Engineer: The target is a bacterial acyl carrier protein: MTEKQIYERLESVFTDIFDEEIKLSAETTAEDVEDWDSLTHISLISAVEAEFGVRFKMKEVSAMKNVGEMVAIISERA

The starting antibody Fv is: VH: EVQLQQSGPELVKPGASVKISCKASGYTDAFYFINWVKQSPEKSLEWIGEMFVAIDEITYNQNFKAKATLTVDQSSSTAYMQLKSLTSEDSAVYYCARQPFEFGRSSFFTFDVWGTGTTVTVSS VL: DIQMTQSPASLSASVGATVTITCRTSENFGGYGAWYQQRQGKSPQLLVYAATDLADGVPSRFSGSGSGTQYSLKINSLQSEDVARYYCQHDGGDPETFGGGTQLEIK

The predicted pose of the binder on its target:
């Protein structure tokens, strides 16, 4: 699966969770997305796990600085 | 001020079980990890496992998966560790320790608050 | 499993000295190193996180450094209250591991 394909599918998941169309980059952070907080992050991660068939450890979830780190894990495990 | 108060010392017989409590105070939510650490009489530290309190998600050190069971009661903000089939090698000081969950900040996950410690002595 | 080798196991130095404790890992674990201080009869306390950042209330004479497979804790201007056991921790893998500890004494 290419990185471009991962971002396209991930943008769909973000759109579903946050109810707005969102363009993602590796540098996108919670500060760039309205309503992205601790609670919604857990919901987002659950949706990402379902979309890509991957599992995150909660330490990885807590440590994510940006979408680029999320994509790196997806790329490794999907 | 965040504090972790552990239950008192335990003197138990081989083959018994013990349940150690770790009560958290000063918290406003359940978004943190509770870790458990064994300190041997030789002062080595071993990580036993962690629990993300908000959703009861547990990760065990494989070396302790048959020995320890981690639980949490969110209503009382109390984490528990049960140790079973105790032997003299389980005699140690056991700590709980907090690891915060701070999404959206540059943070690294370390044990920023440690419990008071619980000494378990398994009689020979 | 990632192994942590902490050295020295014991250390004796005079008040005012500069001392360094090192921790090496068997693999690069992503740069998450921490240091703890445990005084006699007390619980451990966090000194350094993220390899270099001081925990709140920790004197500036403590500093952490390193990345990859090697991390160091440095204590400048050693004080008598610094008598303690020090541990490094790797917090990037499963299982998490600690160094063997360093007992610091004043001579």
């Amino acid at each position: 699966m290419t990185e471009k394909q991962i971002y396209e599918r991930l943008e769909s998941v973000f759109t579903d969770i946050f109810d707005e169309e969102i363009k993602l980059s590796a540098e996108t952070t919670a500060e760039d997305v309205e309503d992205w907080d601790s609670l919604t992050h857990i919901s987002l991660i659950s949706a990402v796990e379902a979309e890509f068939g991957v599992r995150f450890k909660m330490k990885e979830v807590s440590a994510m600085k940006n979408v680029g780190e999320m994509v790196a894990i997806i790329s490794e495990r999907a | 001020e965040v504090q972790l108060q552990q239950s008192g010392p335990e003197l138990v017989k081989p083959g018994a079980s013990v349940k150690i409590s770790c009560k958290a105070s000063g918290y406003t939510d359940a978004f943190y990890f509770i870790n458990w650490v064994k300190q041997s009489p030789e002062k080595s530290l071993e990580w036993i496992g962690e629990m993300f309190v908000a959703i009861d998600e547990i990760t065990y050190n494989q070396n302790f998966k048959a020995k320890a069971t981690l639980t949490v009661d969110q209503s009382s903000s109390t984490a528990y560790m049960q140790l079973k089939s105790l032997t003299s090698e389980d005699s140690a000081v056991y700590y709980c320790a907090r690891q915060p969950f701070e999404f959206g900040r540059s943070s690294f996950f370390t044990f920023d608050v440690w419990g008071t410690g619980t000494t378990v002595t398994v009689s020979s | 499993d990632i192994q942590m080798t902490q050295s020295p196991a014991s250390l004796s130095a005079s008040v005012g000295a500069t001392v360094t404790i090192t921790c090496r890992t068997s693999e690069n674990f992503g740069g998450y190193g921490a240091w703890y201080q445990q005084r006699q009869g007390k619980s451990p306390q966090l000194l350094v996180y993220a390899a270099t950042d001081l925990a709140d209330g920790v004197p500036s004479r403590f500093s952490g450094s390193g990345s990859g497979t090697q991390y160091s804790l440095k204590i400048n201007s050693l004080q008598s209250e610094d008598v303690a056991r020090y541990y490094c921790q790797h917090d990037g893998g499963d299982p998490e591991t600690f160094g063997g500890g360093t007992q610091l004494e004043i001579k």

How does it sit?

Analyst: Every structure and change in binding here comes from computation, with no measurement to confirm it. Numbering is sequential along each chain. Binder residues carry HC or LC, for heavy or light chain, and all others are the target's.

The heavy chain supplies the nonpolar contact. HC Phe31 and HC Phe52 lie against Ile42, while HC Phe33 covers Met58, Lys59 and Ser62. In CDR-H3, HC Phe101 meets Ser38, Val61 and Ser62, and HC Phe103 reaches Ala30, Trp36, Asp37 and His41. HC Glu50 and LC Glu96 form salt bridges with Lys59, and LC Asp94 with Lys57.

Engineer: The first round combines HC Phe31Arg, HC Glu50Arg, HC Phe109Leu and LC Asp94Asn. Does binding improve on the start, our reference?

Analyst: No, predicted binding declines, and no reliable pose emerges. Arginine replaces both a ring lying on Leu39 and Ile42 and an acid paired with Lys59, while the Lys57 partner loses its charge. Any of these could hurt.

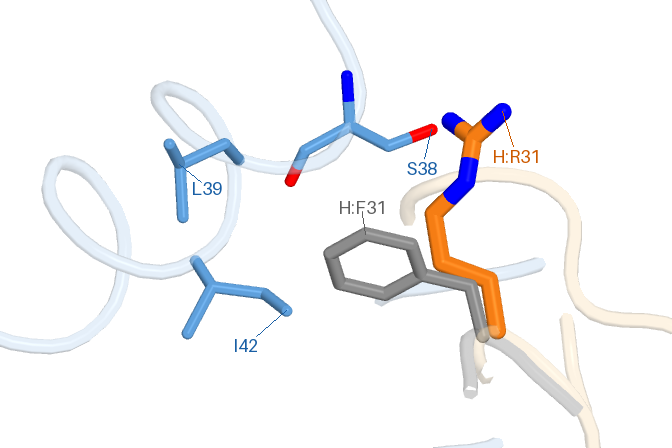
HC Phe31Arg overlaid on the earlier pose near Leu39 and Ile42, with the old side chain gray, the new orange and target residues blue. Each close-up shows one of several predicted models, with close polar atoms joined by dashes; the text goes by what most predictions agree on, which may be fewer bonds.

Engineer: Do HC Phe33Leu, HC Asn35Ser, HC Phe108His and HC Phe109Asp make a better binder?

Analyst: No, a worse one by prediction, with an uncertain placement. The rings covering Met58 and Ala63 give way to a smaller side chain and an acid, probably costing nonpolar contact. The other two positions had no steady contact.

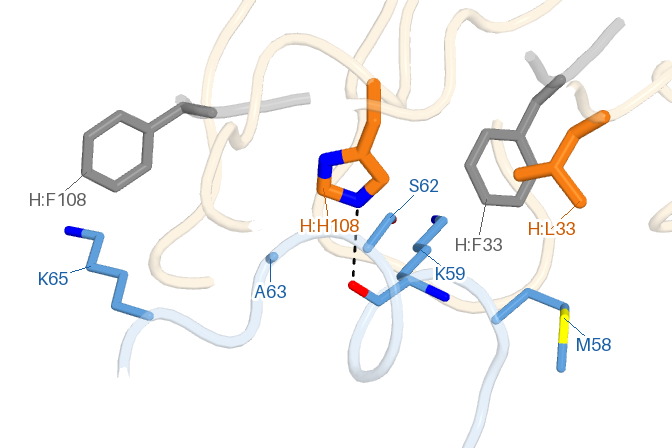
HC Phe33Leu and HC Phe108His with Met58, Lys59, Ser62 and Ala63.

Engineer: Is the effect of HC Phe31Tyr, HC Phe52Arg, HC Phe103Leu and LC Glu96Asp positive, negative or null?

Analyst: Negative, as modelled, and the pose is unresolved. Arginine seems ill suited to greasy Ile42 and Met58, leucine offers Trp36 and His41 less surface, and aspartate may fall short of Lys59.

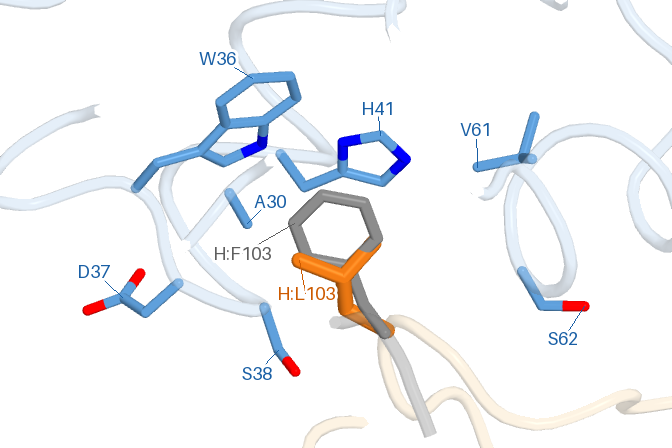
HC Phe103Leu near Ala30, Trp36, Asp37 and His41.

Engineer: What should I expect from HC Phe52Asn, HC Phe103Lys, HC Phe109Leu and LC Asp94Gln?

Analyst: They are expected to diminish binding, again without a trustworthy pose. Three contacting rings and the acid facing Lys57 go at once, so blame cannot be assigned.

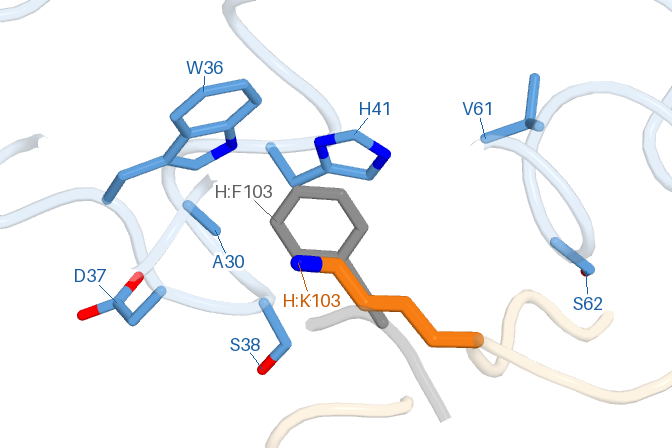
HC Phe103Lys near Ala30, Trp36, Asp37 and His41.

Engineer: Do HC Phe31Ile and LC Tyr32Arg improve recognition?

Analyst: Yes, predicted recognition improves, and this becomes the reference. HC Ile31 keeps a nonpolar contact with Ile42 but leaves Leu39. LC position 32 has no steady contact before or after. Elsewhere, HC Glu57 settles against Lys57 and HC Glu102 gains a backbone hydrogen bond to Ser62. Either mutation could be responsible.

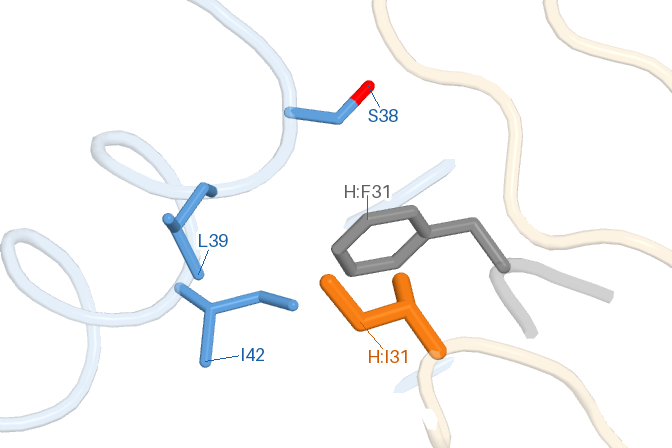
HC Phe31Ile beside Ser38, Leu39 and Ile42.

Engineer: Does HC Glu102Ser bind better than that reference?

Analyst: No, computed binding is on a par, so the glutamate stays. Serine only grazes Val61 and Ser62 and loses the backbone hydrogen bond, while HC Phe101 gains His41. Those changes may cancel.

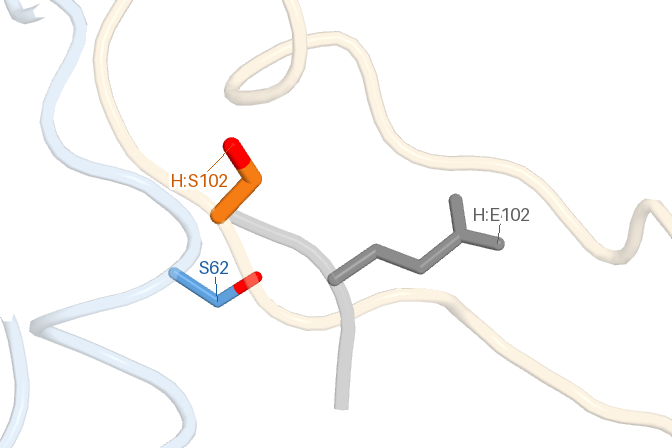
HC Glu102Ser beside Ser62.

Engineer: Does HC Ala54Leu make a better binder?

Analyst: Yes, the predictions say it does, and it is kept. Alanine made no lasting contact, whereas leucine reaches Ile42 from CDR-H2. Covering more of that hydrophobic side chain plausibly explains the gain, which belongs to this mutation alone.

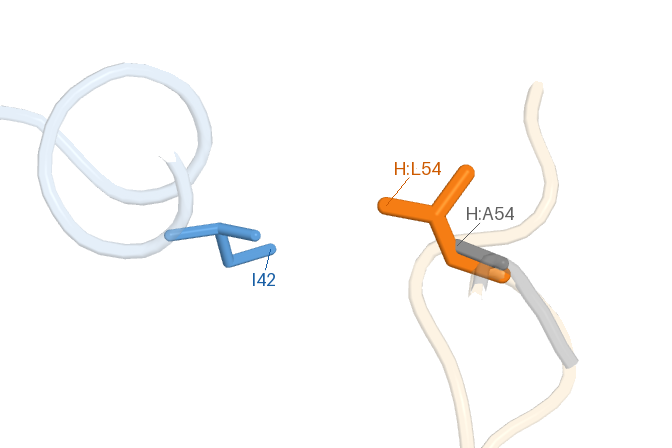
HC Ala54Leu beside Ile42.

Engineer: Which way do HC Glu50Leu and HC Phe103Tyr move affinity?

Analyst: The predicted effect is negative. Tyrosine retains the ring's contacts and adds hydrogen bonds with Ser38 and the Met64 backbone, but leucine gives up the Lys59 salt bridge. The pose shifts: HC Phe33 leaves Lys59, HC Ile55 leaves Met58, and HC Glu57 trades Lys57 for a salt bridge with Arg55. The new bonds apparently cannot repay the losses.

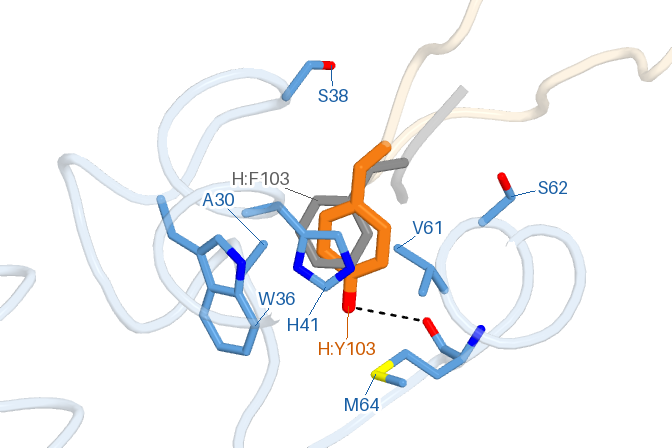
HC Phe103Tyr with Trp36, Ser38, His41 and Met64.

Engineer: What is the expected effect of HC Phe33Tyr, HC Glu57Pro, HC Phe103Leu and HC Phe108Tyr?

Analyst: Binding is expected to diminish sharply, with no dependable pose. HC Glu57 lay against Lys57 and Met58 and hydrogen-bonded to the Met58 backbone. Proline lacks that polar reach and constrains the loop. The rings on Met58 and Trp36 change too, so the cause is unclear.

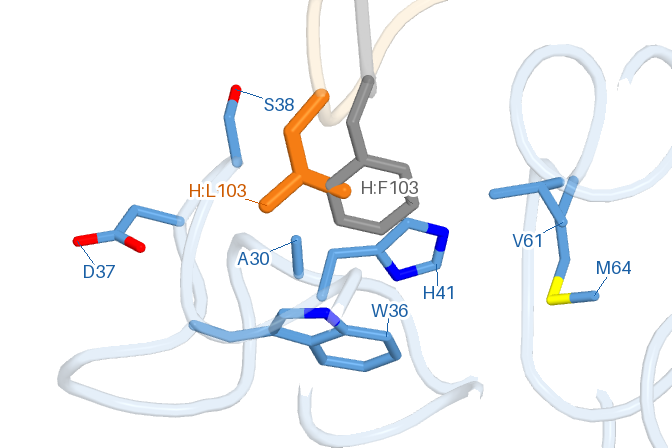
HC Phe103Leu with Ala30, Trp36, Ser38 and His41.

Engineer: Do HC Ile55Asn and LC Gly93Ile confer better recognition?

Analyst: Yes, modelled recognition improves, and both carry forward. HC position 55 goes from resting on Met58 to brushing it, LC Ile93 just reaches Ala63, and HC Gln99 loses a hydrogen bond to Lys59. These contacts do not explain the gain.

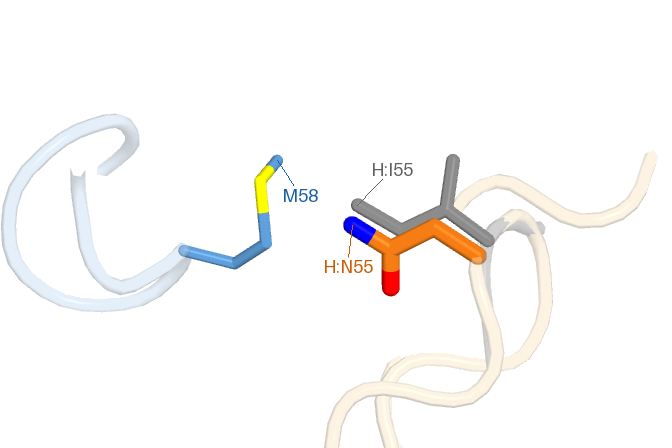
HC Ile55Asn beside Met58.

Engineer: Against the new reference, do HC Phe33Lys and LC Ile93Tyr improve binding?

Analyst: No, predicted binding declines steeply, and the placement is unreliable. Lysine would put positive charge beside Lys59 and remove the ring from Met58. The bulkier tyrosine near Ala63 may contribute.

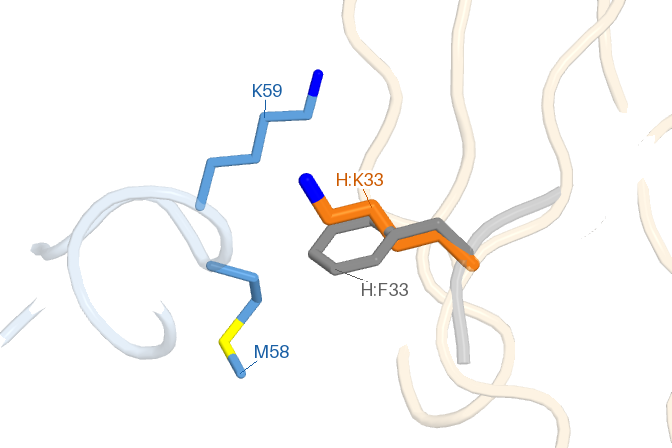
HC Phe33Lys overlaid on the earlier pose beside Met58 and Lys59.

Engineer: Do HC Phe33Tyr and HC Ser107Phe make a better binder?

Analyst: No, a much worse one in the predictions, lacking a credible pose. Tyrosine adds a hydroxyl to the ring on Met58 and Lys59, and phenylalanine adds bulk where serine skimmed Ser62 and Ala63. Crowding at either site is possible.

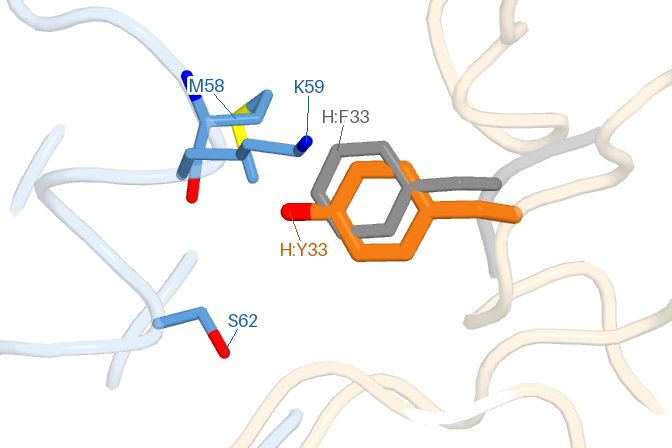
HC Phe33Tyr with Met58, Lys59 and Ser62.

Engineer: What is the effect on affinity of HC Glu50Asp, HC Phe101Ser, HC Gly104Ser and LC Asp94Ser?

Analyst: Strongly negative, as computed, with no settled pose. HC Phe101 spans Ser38, Ile42, Met58, Val61 and Ser62, a hollow that serine presumably cannot fill. Two acids now paired with Lys59 are also shortened or removed, and the glycine near Ala30 gains a side chain.

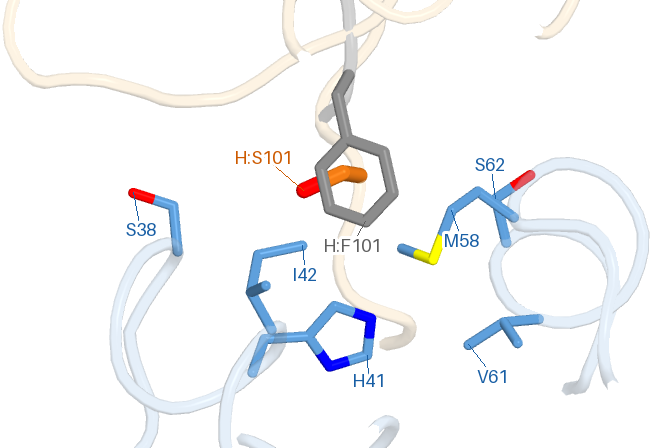
HC Phe101Ser among Ser38, Ile42, Met58, Val61 and Ser62.

Engineer: What should HC Gln99Arg and LC Glu96Arg do to binding?

Analyst: They are expected to diminish it. The glutamine grazed Lys59 and the glutamate formed a salt bridge with it. Now both positions hold positive charge close to that lysine, and HC Glu50 loses its contact there. Repulsion likely outweighs gains such as the hydrogen bond from HC Arg99 to Ser62.

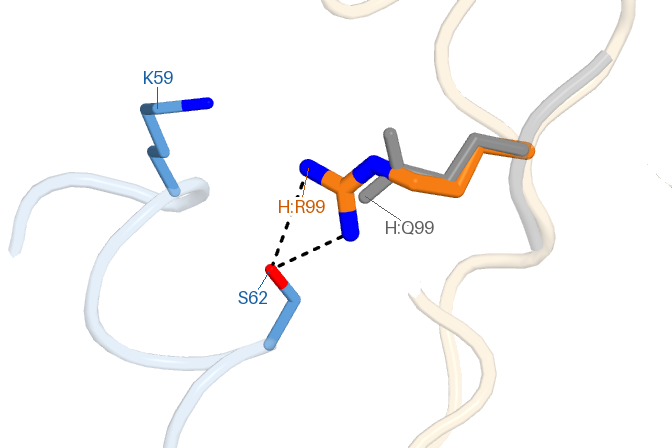
HC Gln99Arg near Lys59 and Ser62, with the old binder overlaid on the new pose.

Engineer: Do HC Glu102Ser, HC Phe111Met, LC Gly30Tyr and LC Glu96Thr improve recognition?

Analyst: Yes, predicted recognition improves, giving a new reference. HC Ser102 and HC Phe103 both make backbone hydrogen bonds with Ser62, which HC Glu102 had been only brushing. LC Thr96 gives up the Lys59 salt bridge, but LC Asp91 takes it over. HC Ile31 and HC Leu54 leave Ile42, and the new methionine and tyrosine make no steady contact. Serine alone was neutral earlier, so any benefit from it probably depends on context.

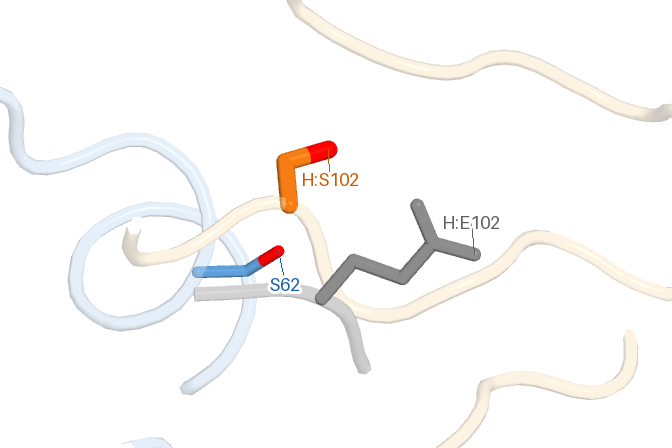
HC Glu102Ser next to Ser62.

Engineer: Does a version with HC Ala30Leu and HC Ser107Leu bind better?

Analyst: No, modelled binding declines. Neither original residue held the target. HC Leu30 still does not, while HC Leu107 gains Ala63 and HC Glu57 regains Lys57. The contacts leave the decline unexplained.

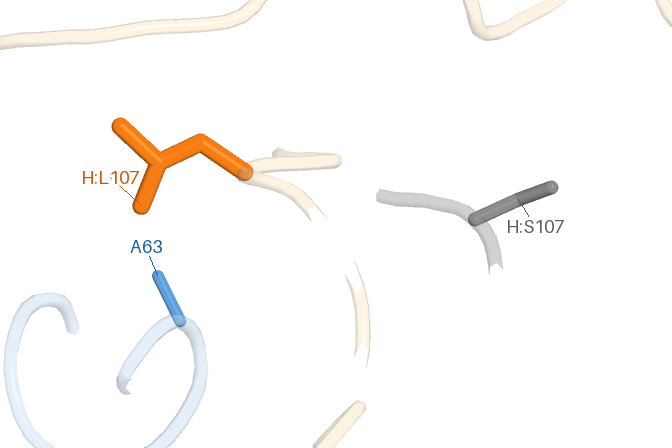
HC Ser107Leu near Ala63, with the old binder overlaid on the new pose.

Engineer: Do HC Ile31Leu, HC Phe52Ala, LC Asp91Leu and LC Ile93Phe make a better binder?

Analyst: No, a far worse one by prediction. HC position 31 loosens on Leu39, HC Ala52 keeps Met58 but loses Ile42, and LC Leu91 forfeits the Lys59 salt bridge. LC position 93 moves from Glu60 to Lys59 and Ala63. Extra CDR-H2 contact with Met58 seemingly cannot replace the lost ring and charge.

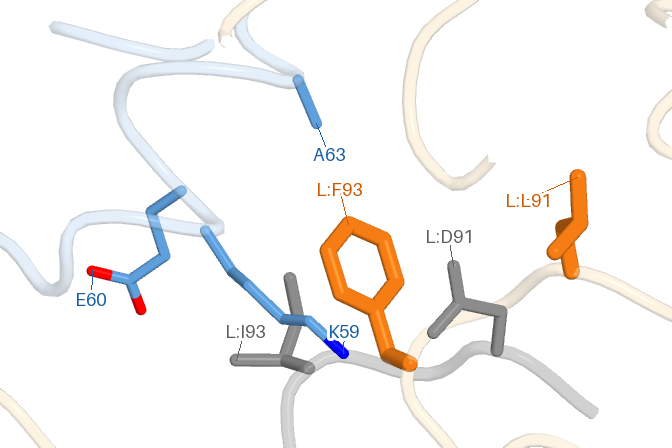
LC Ile93Phe and LC Asp91Leu with Lys59, Glu60 and Ala63.

Engineer: Which design is best overall?

Analyst: The one from round fifteen, predicted to bind far better than the start, with a confidently modelled interface. It carries HC Phe31Ile, HC Ala54Leu, HC Ile55Asn, HC Glu102Ser, HC Phe111Met, LC Gly30Tyr, LC Tyr32Arg, LC Gly93Ile and LC Glu96Thr.

Its sequence is: VH: EVQLQQSGPELVKPGASVKISCKASGYTDAIYFINWVKQSPEKSLEWIGEMFVLNDEITYNQNFKAKATLTVDQSSSTAYMQLKSLTSEDSAVYYCARQPFSFGRSSFFTMDVWGTGTTVTVSS VL: DIQMTQSPASLSASVGATVTITCRTSENFYGRGAWYQQRQGKSPQLLVYAATDLADGVPSRFSGSGSGTQYSLKINSLQSEDVARYYCQHDGIDPTTFGGGTQLEIK

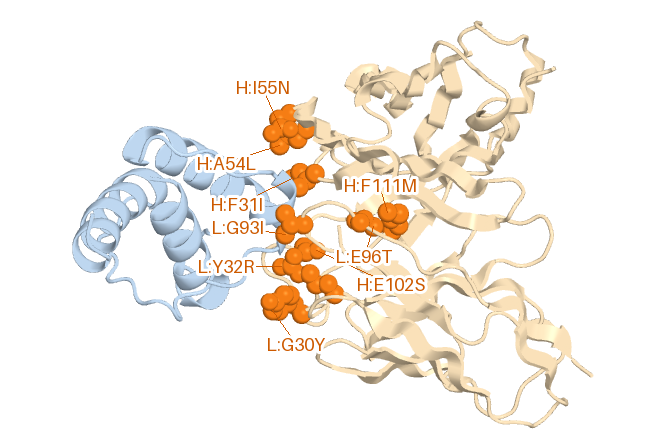
The final complex, with the target pale blue, the binder pale orange and side chains that differ from the start as orange spheres.

Engineer: So what does this target want from a binder?

Analyst: The predictions favor an aromatic core: HC Phe33, HC Phe52 and HC Phe101 around Met58, the latter two also covering Ile42, with HC Phe103 against Trp36 and His41. Every variant replacing one of these fared worse, though always alongside other mutations.

They also favor an acid paired with Lys59, finally LC Asp91, with HC Glu50 nearby. Hydrogen bonds run from the backbone of HC Ser102 and HC Phe103 to Ser62, and from HC Glu57 to the Met58 backbone. Nonpolar side chains line the rim, with HC Ile31 on Leu39, HC Phe108 on Ala63 and LC Ile93 on Glu60. HC Leu54 helped on its own, although its Ile42 contact did not last.

The predictions argue against positive charge near Lys59, small or polar replacements for the core rings, and probably large hydrophobic residues at HC position 107, even where they add contact.